Editing a minibinder against a Che-family response regulator

The target is a protein from Thermodesulfobacteriota, possibly a single domain, related to the Che family of two-component response regulators. Its sequence is: MKILIIDDTRLSRMMLMKRMPEKIRNTATIIQGENGQEAVDLYREHSPDILFLDLTMPVMDGFEALTLIMAHDPQAIVYIVTADVQAKSKEKVVASGATEMEAKPISAERLTEILASLPESA

The starting design is a helical minibinder of 90 residues: MSIIAKKLYDLFKKNGISEELKKVFKKLEKEGKISEDDVDYIEVLLSVLFDKDMNEKEIKKLKNQILPELKSEEAKEIVKSIYDLYLKEQ

This is the structural model for those sequences.
């Protein structure tokens, strides 16, 4: 399983990894990036099974990165994980193809549900 | 508060995230002093304080990012005290 985590804040990435089921945290290939440009580049390079993507980032924000990733891979599984839970932001990311928007920090229970729902890799 | 922070620091230093450490956190949660989210942030801080690949500048930045995320003043005081204990040992 390949998991891509994109957030400009190390704390946010560490919290997400801390809340993963221990088995997945210890066996998955976890790839990290710090901005939207890295999100696009790393997605294209690694073809991850799931992307956890923040919205507010330097260089390229999460809205733009989401658009580019979905244009590249319409089947991308992208969970937006953000402190910005406004309904307007949710409507925008879902309209752009995000699987769902989650508030930071995402719970361990919710992460378990999300990761358990993934289709088996080809 | 520094008493609790020192206990958490010493327990983590000895055995990492152990059952004894979890018992201290559960007691604080039961007493309404910290939240479950606060525990996760405190554990992250403890983990980086004893990570040999983390430098002091990065640890200070992380502590400053953790403080505003904490929901209780007791959690904020615990984090500040744990960081001060780390500095004294440097």
């Amino acid at each position: 399983m390949k998991i891509l985590i994109i957030d400009d804040t190390r704390l946010s990435r560490m919290m997400l990894m801390k809340r993963m089921p221990e088995k997945i945290r210890n066996t998955a290939t976890i790839i990290q990036g710090e901005n939207g440009q890295e999100a696009v580049d790393l997605y294209r390079e690694h073809s991850p099974d799931i992307l956890f993507l923040d919205l507010t980032m330097p260089v390229m924000d999460g809205f733009e990165a989401l658009t580019l990733i979905m244009a590249h891979d319409p089947q991308a599984i992208v969970y937006i994980v953000t402190a910005d839970v406004q309904a307007k932001s949710k409507e925008k990311v879902v309209a752009s193809g995000a699987t769902e928007m989650e508030a930071k920090p995402i719970s361990a229970e919710r992460l378990t549900e999300i990761l358990a729902s993934l289709p088996e890799s080809a | 508060m520094s008493i609790i922070a020192k206990k958490l620091y010493d327990l983590f230093k000895k055995n990492g995230i152990s059952e004894e450490l979890k018992k201290v956190f559960k007691k604080l949660e039961k007493e309404g002093k910290i939240s479950e989210d606060d525990v996760d942030y405190i554990e992250v801080l403890l983990s980086v304080l004893f990570d040999k690949d983390m430098n002091e500048k990065e640890i200070k930045k992380l502590k400053n990012q953790i403080l505003p995320e904490l929901k209780s003043e007791e959690a904020k005081e615990i984090v500040k005290s744990i960081y001060d204990l780390y500095l004294k040992e440097q």

The site lies mostly along one target helix. Leu11, Met14 and Met15 form a hydrophobic patch, with positively charged Arg10 at one end and Lys18 and Arg19 at the other. The target's Thr9, Pro105 and Glu109 sit around the edges.

The binder covers the patch with Tyr41, Val44 and Val48 from helix 3 and with Leu62 and Ile66 from helix 4. Its acidic side chains form salt bridges: Asp37 and Asp40 with target Arg19, Glu43 with Lys18, and Glu58 with Arg10.

Each trial edits the template, meaning the best binder design so far. The structures here are modeled, so read every effect on binding as a prediction rather than a measurement.

Trial 1 is L62Y, which is predicted to make binding much weaker. In the template, Leu62 on helix 4 rests against target Leu11. With tyrosine there, the binder can no longer be placed reliably on the target, so there are no new contacts to trust. A rigid ring with a polar tip may simply fit this spot poorly. Leu62 stays.

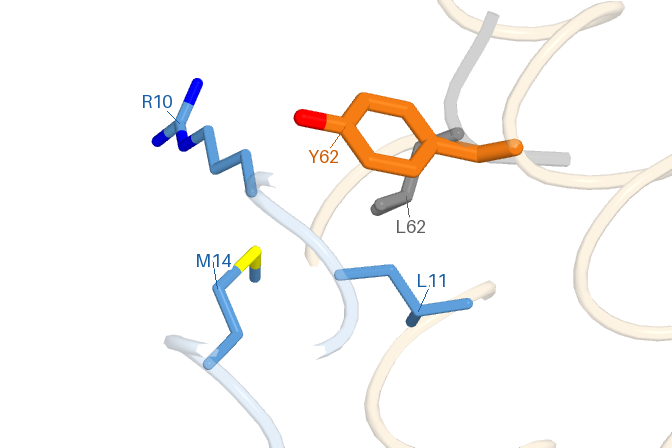
L62Y, with the old side chain in gray, the new one in orange, and target Arg10, Leu11 and Met14 in blue. Throughout, dashed lines are the polar contacts of just the one model drawn; a bond that most other predictions lack is treated as absent in the text.

Trial 2 pairs Y41W/I66F, and the predicted effect is strongly unfavorable for binding. Binder Tyr41 lies against target Leu11 and Met15, while Ile66 also meets Leu11. Both replacements are larger, and the variant has no dependable bound position. Crowding around Leu11 is a reasonable guess, though the two edits cannot be separated. Neither is kept.

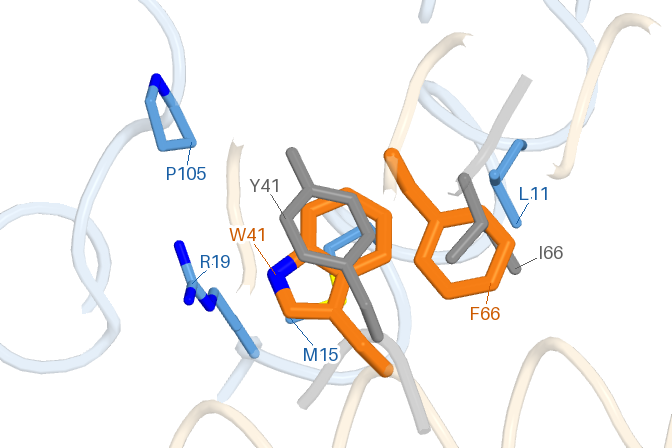
Y41W/I66F with target Leu11, Met15, Arg19 and Pro105.

For trial 3, D37V/Y41I/V44Y/L62Q, the computed result is far weaker binding. D37V removes an acid that pairs with target Arg19. The other edits remodel the hydrophobic face, taking a ring away from Leu11 and Met15, adding one beside Met14 and Lys18, and bringing a polar amide to Leu11. No clear complex emerges, any of these changes could be responsible, and the template stands.

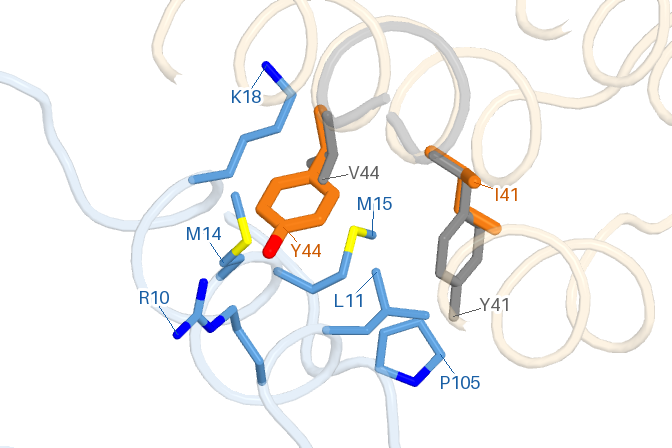
V44Y and Y41I laid onto the template's pose, with target Arg10, Leu11, Met14, Met15, Lys18 and Pro105.

In trial 4, Y41E makes predicted binding much weaker. The aromatic ring that covers target Leu11 and Met15 gives way to a carboxylate, and the binder's placement becomes uncertain. An acid might seem a natural match for such a positive site, but this position faces its greasy center. Losing the ring and burying a charge probably both carry a cost, and Tyr41 is retained.

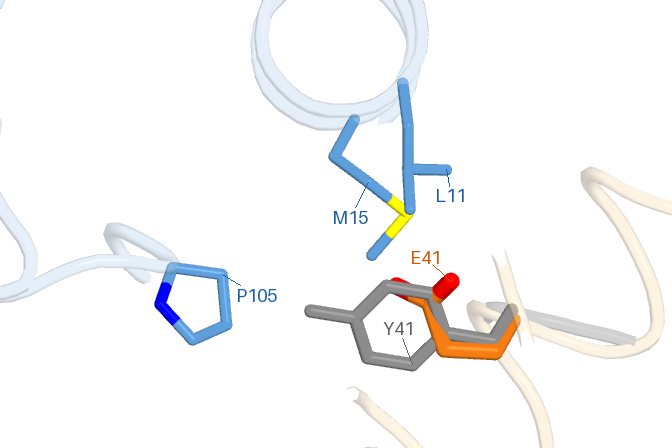
Y41E laid onto the template's pose, with target Leu11, Met15 and Pro105.

Trial 5 brings E43R/E58R, with a modeled effect that is very unfavorable for binding. These binder glutamates form salt bridges with target Lys18 and Arg10, respectively. Arginines would set positive charge against positive charge at both ends of the site, which plausibly explains why the variant finds no convincing way to dock. Both edits are dropped.

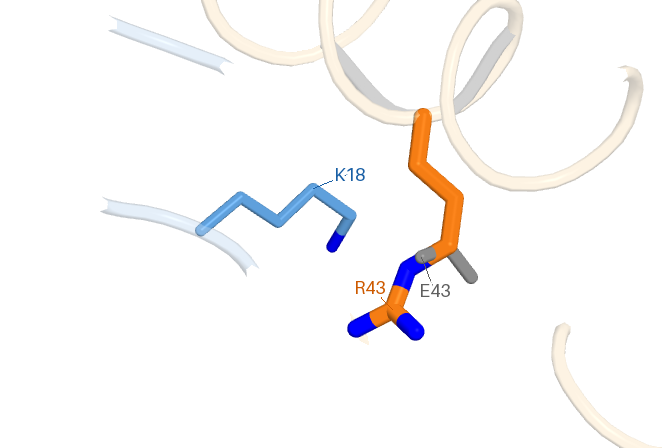
E43R laid onto the template's pose, with target Lys18.

Trial 6, Y41H/Q65Y, is computed to give much weaker binding. Histidine offers target Leu11 and Met15 a smaller, more polar ring than tyrosine does. On helix 4, binder Gln65 only grazes target Thr9 and Leu11, and its replacement adds bulk. The bound arrangement is unresolved. The result fits a need for hydrophobic cover at position 41, but Q65Y may contribute, and neither edit goes forward.

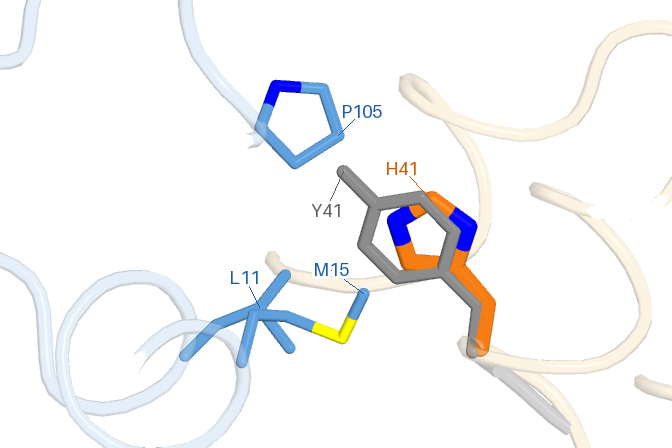
Y41H laid onto the template's pose, with target Leu11, Met15 and Pro105.

In trial 7, E58Y/I66L is expected to make binding far weaker. E58Y gives up the charge that pairs with target Arg10, and I66L changes the branching of a side chain that sits against Leu11. Even a swap between isomers can disturb close packing, so without a trustworthy complex the loss cannot be pinned on the salt bridge alone. The template is unchanged.

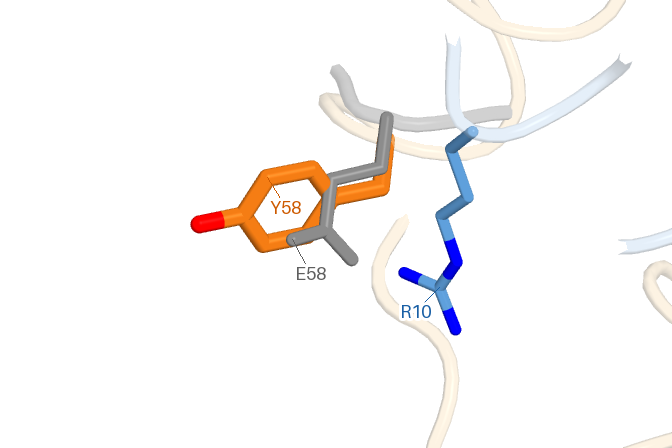
E58Y with target Arg10.

Trial 8 combines E43A/V44K, and its predicted effect on binding is heavily unfavorable. Binder Glu43 pairs with target Lys18, while Val44 nestles against Met14 and Lys18. The edits remove the acid and put a positive charge next door, in place of a hydrophobic group. Repulsion and poorer packing are both plausible, though the variant settles into no reliable position that could show them. It is set aside.

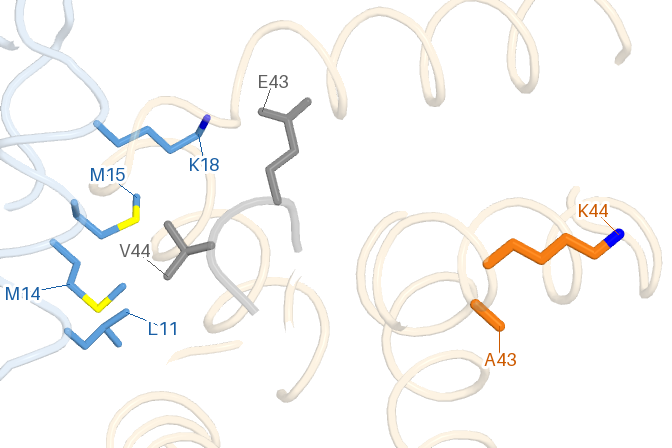
E43A/V44K laid onto the template's pose, with target Leu11, Met14, Met15 and Lys18.

For trial 9, K27E, the computed result is essentially unaltered binding. Position 27 is on binder helix 2 and makes no lasting contact with the target as either lysine or glutamate. This suggests that making the binder more negative does little unless the charge is near a partner. The template keeps Lys27.

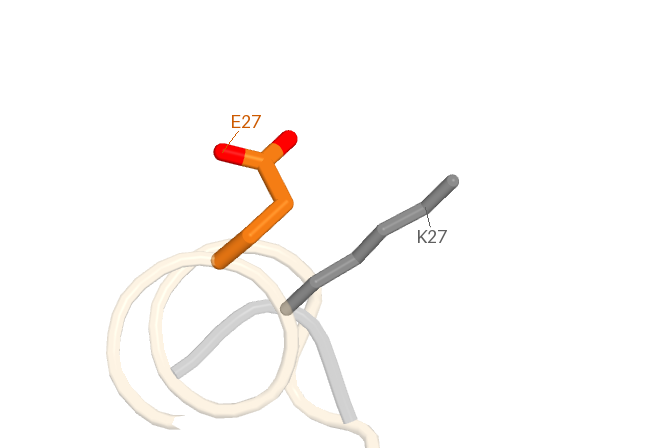
K27E, with no target residue close enough to be drawn.

In trial 10, E43K makes modeled binding much weaker. Glu43 both lies along target Lys18 and forms a salt bridge with it, whereas the lysine variant has no well-defined place on the target. Because the edit comes alone, it shows that this change at position 43 is enough for a large predicted loss, probably by turning attraction into repulsion. Glu43 stays.

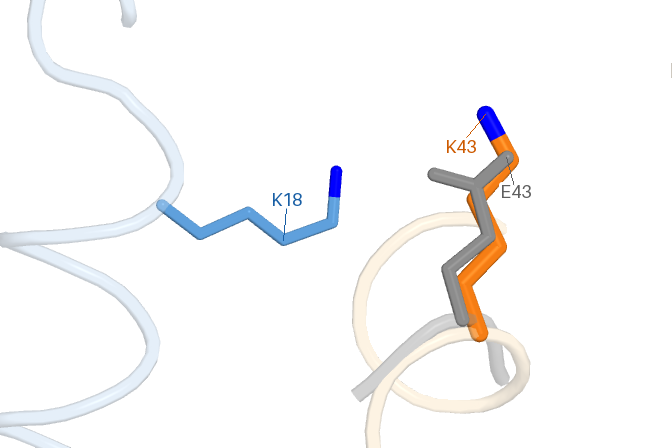
E43K with target Lys18.

Trial 11 is M54D, and the predicted effect is favorable for binding. Met54, in the binder loop between helices 3 and 4, leans against target Arg10. Aspartate replaces that contact with a salt bridge. The likely lesson is that an arginine at the rim of the site is better served by an opposite charge than by a hydrophobic neighbor. M54D joins the template, in which Glu58 now only brushes Arg10.

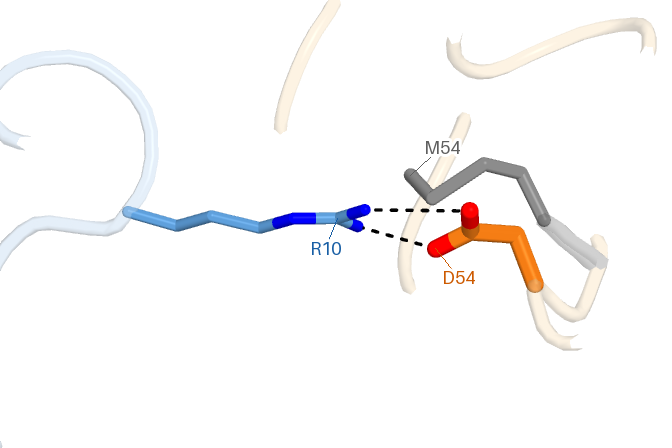
M54D with target Arg10.

Trial 12, Y41Q/V44I/V48I/E58K, is computed to bind far more weakly. It takes the ring away from target Leu11 and Met15, enlarges both valines that meet Met14, and puts a lysine near Arg10. No credible docked structure results. The lost ring and the added positive charge are natural suspects, but the isoleucines cannot be judged separately. All four edits are discarded.

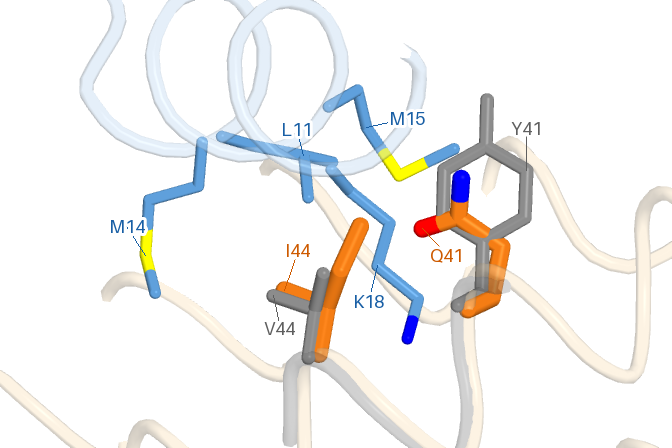
V44I and Y41Q laid onto the template's pose, with target Leu11, Met14, Met15 and Lys18.

In trial 13, E43K/V48S/D54F/Q65E is predicted to make binding much weaker. Binder Lys43 still lies against target Lys18 but cannot form the salt bridge, and Ser48 loses the contact that valine makes with Met14. Phe54 trades the aspartate's salt bridge for packing against Arg10 and Met14, while binder Glu58 resumes pairing with Arg10. Glu65 only skims Leu11. The new contacts apparently fail to make up for the lost ones, and the template holds.

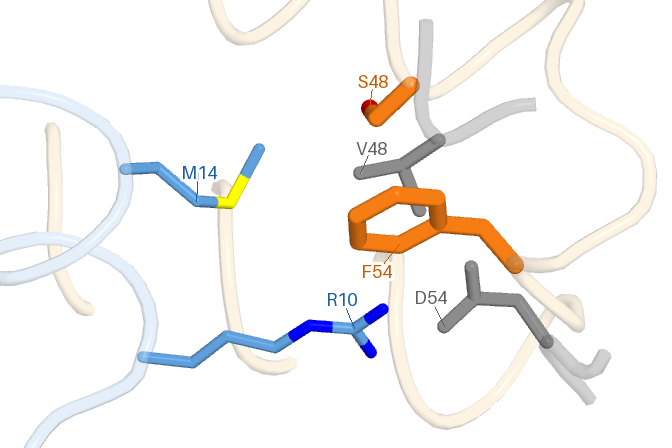
D54F and V48S with target Arg10 and Met14.

Trial 14 introduces E19Q/K22E/L62M/I82L, with a computed effect that is favorable for binding. Binder positions 19 and 22 on helix 2 and position 82 on helix 5 have no persistent target contact before or after. The visible change is at 62, where leucine meets only target Leu11 and methionine reaches Arg10, Leu11 and Met14. A flexible, unbranched chain may follow this surface in a way that the tyrosine of trial 1 cannot. L62M is not tested alone, however, so the gain belongs to the set, and all four edits enter the template.

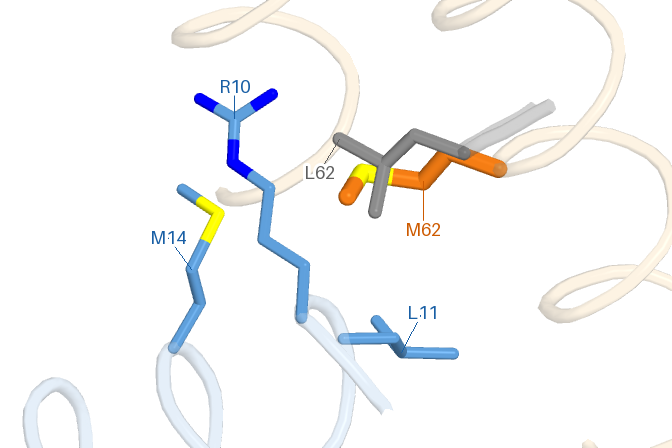
L62M with target Arg10, Leu11 and Met14.

For trial 15, Y41W/D51E, the prediction is much weaker binding. Trp41 keeps the tyrosine's contacts with target Leu11 and Met15 and adds Ser12. In the binder loop, Glu51 forms a salt bridge with Arg10, which Asp51 hardly reaches. Meanwhile binder Val44 gains contact with Leu11 and loses it with Lys18. These contacts do not explain so large a drop. Tryptophan also appears in the unfavorable pair of trial 2, which casts suspicion on its bulk without isolating it. Neither edit is kept.

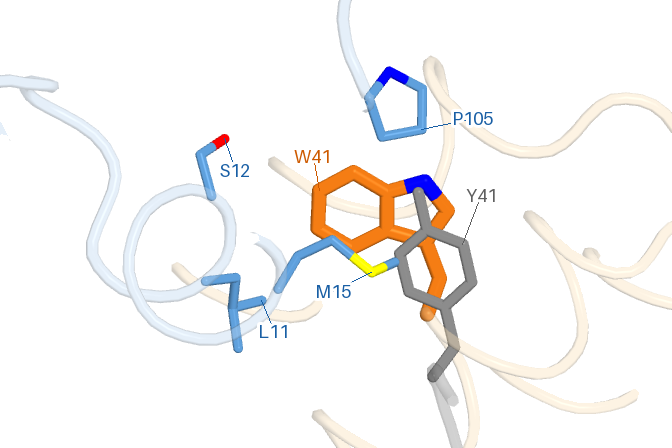
Y41W with target Leu11, Ser12, Met15 and Pro105.

In trial 16, G32L/S47D makes predicted binding stronger. Position 32 on binder helix 2 has no sustained target contact either way. On helix 3, Ser47 has none either, and Asp47 comes only lightly against target Met14. The clearer change is at binder Val44, which now also presses on Leu11 and Met15. The pair may seat helix 3 better on the patch, and the new acid may suit the positive surroundings, although it forms no salt bridge. Neither edit can be credited alone, and both join the template.

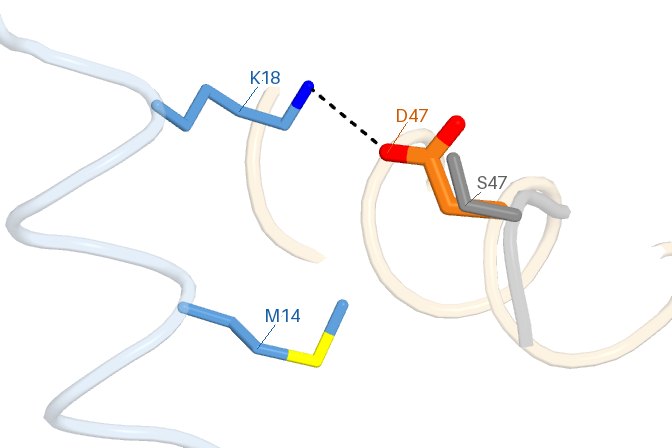
S47D with target Met14 and Lys18.

Trial 17 is E36D/E43D/D54S/M62A, and the expected effect is strongly unfavorable for binding. Binder Glu36 sits near the like charge of target Glu109, whereas Asp36 just grazes Arg19. Asp43 preserves both the packing and the salt bridge with Lys18. Ser54 keeps only a faint contact with Arg10, which pairs with binder Asp51 and Glu58 instead, and Ala62 loses the methionine's hold on Arg10 and Leu11. The losses at 54 and 62 look like the most probable causes, though neither is isolated. The edits are not adopted.

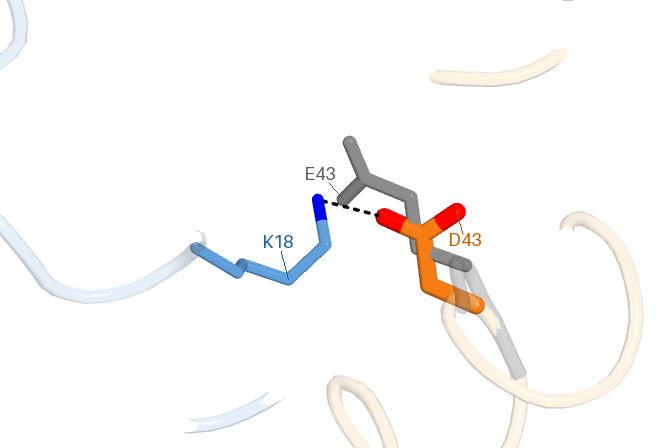
E43D with target Lys18.

The best design overall is the template from trial 16. It carries E19Q/K22E/G32L/S47D/M54D/L62M/I82L, has a confidently modeled interface, and is predicted to bind far better than the start. Its sequence is: MSIIAKKLYDLFKKNGISQELEKVFKKLEKELKISEDDVDYIEVLLDVLFDKDDNEKEIKKMKNQILPELKSEEAKEIVKSLYDLYLKEQ

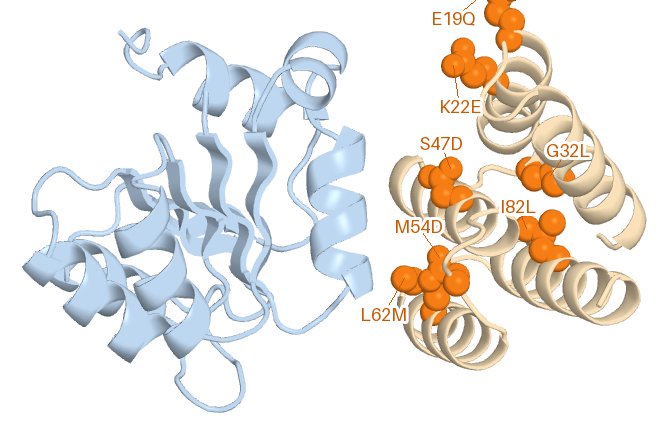
The whole final complex, with the target in pale blue, the binder in pale orange, and side chains that differ from the start as orange spheres.

Against this target, the predictions favor a hydrophobic center flanked by acids. In the center, binder Tyr41 covers target Leu11 and Met15, Val44 meets Leu11, Met14 and Met15, and Val48 meets Met14. From helix 4, Met62, Gln65 and Ile66 close around Leu11. Tyrosine is the best-supported choice at 41, since every variant that replaces it fares much worse, though only glutamate is tested alone. Position 62 appears to suit leucine or methionine, with methionine present in the best design. The valines at 44 and 48 and the isoleucine at 66 are sensible to keep, bearing in mind that they are only ever changed alongside other edits.

Around the rim, the predictions favor carboxylates within reach of the target's positive side chains: binder Asp37 and Asp40 for Arg19, Glu43 for Lys18, and Asp54 for Arg10. Asp54 is the one gain traced to a single edit. The things to avoid are positive charge facing that rim, especially at 43, charged or small polar groups on the hydrophobic patch, and extra aromatic bulk around Leu11. Placement seems to matter more than overall charge, since an acid improves predicted binding at 54, changes little at 27, and weakens it greatly at 41.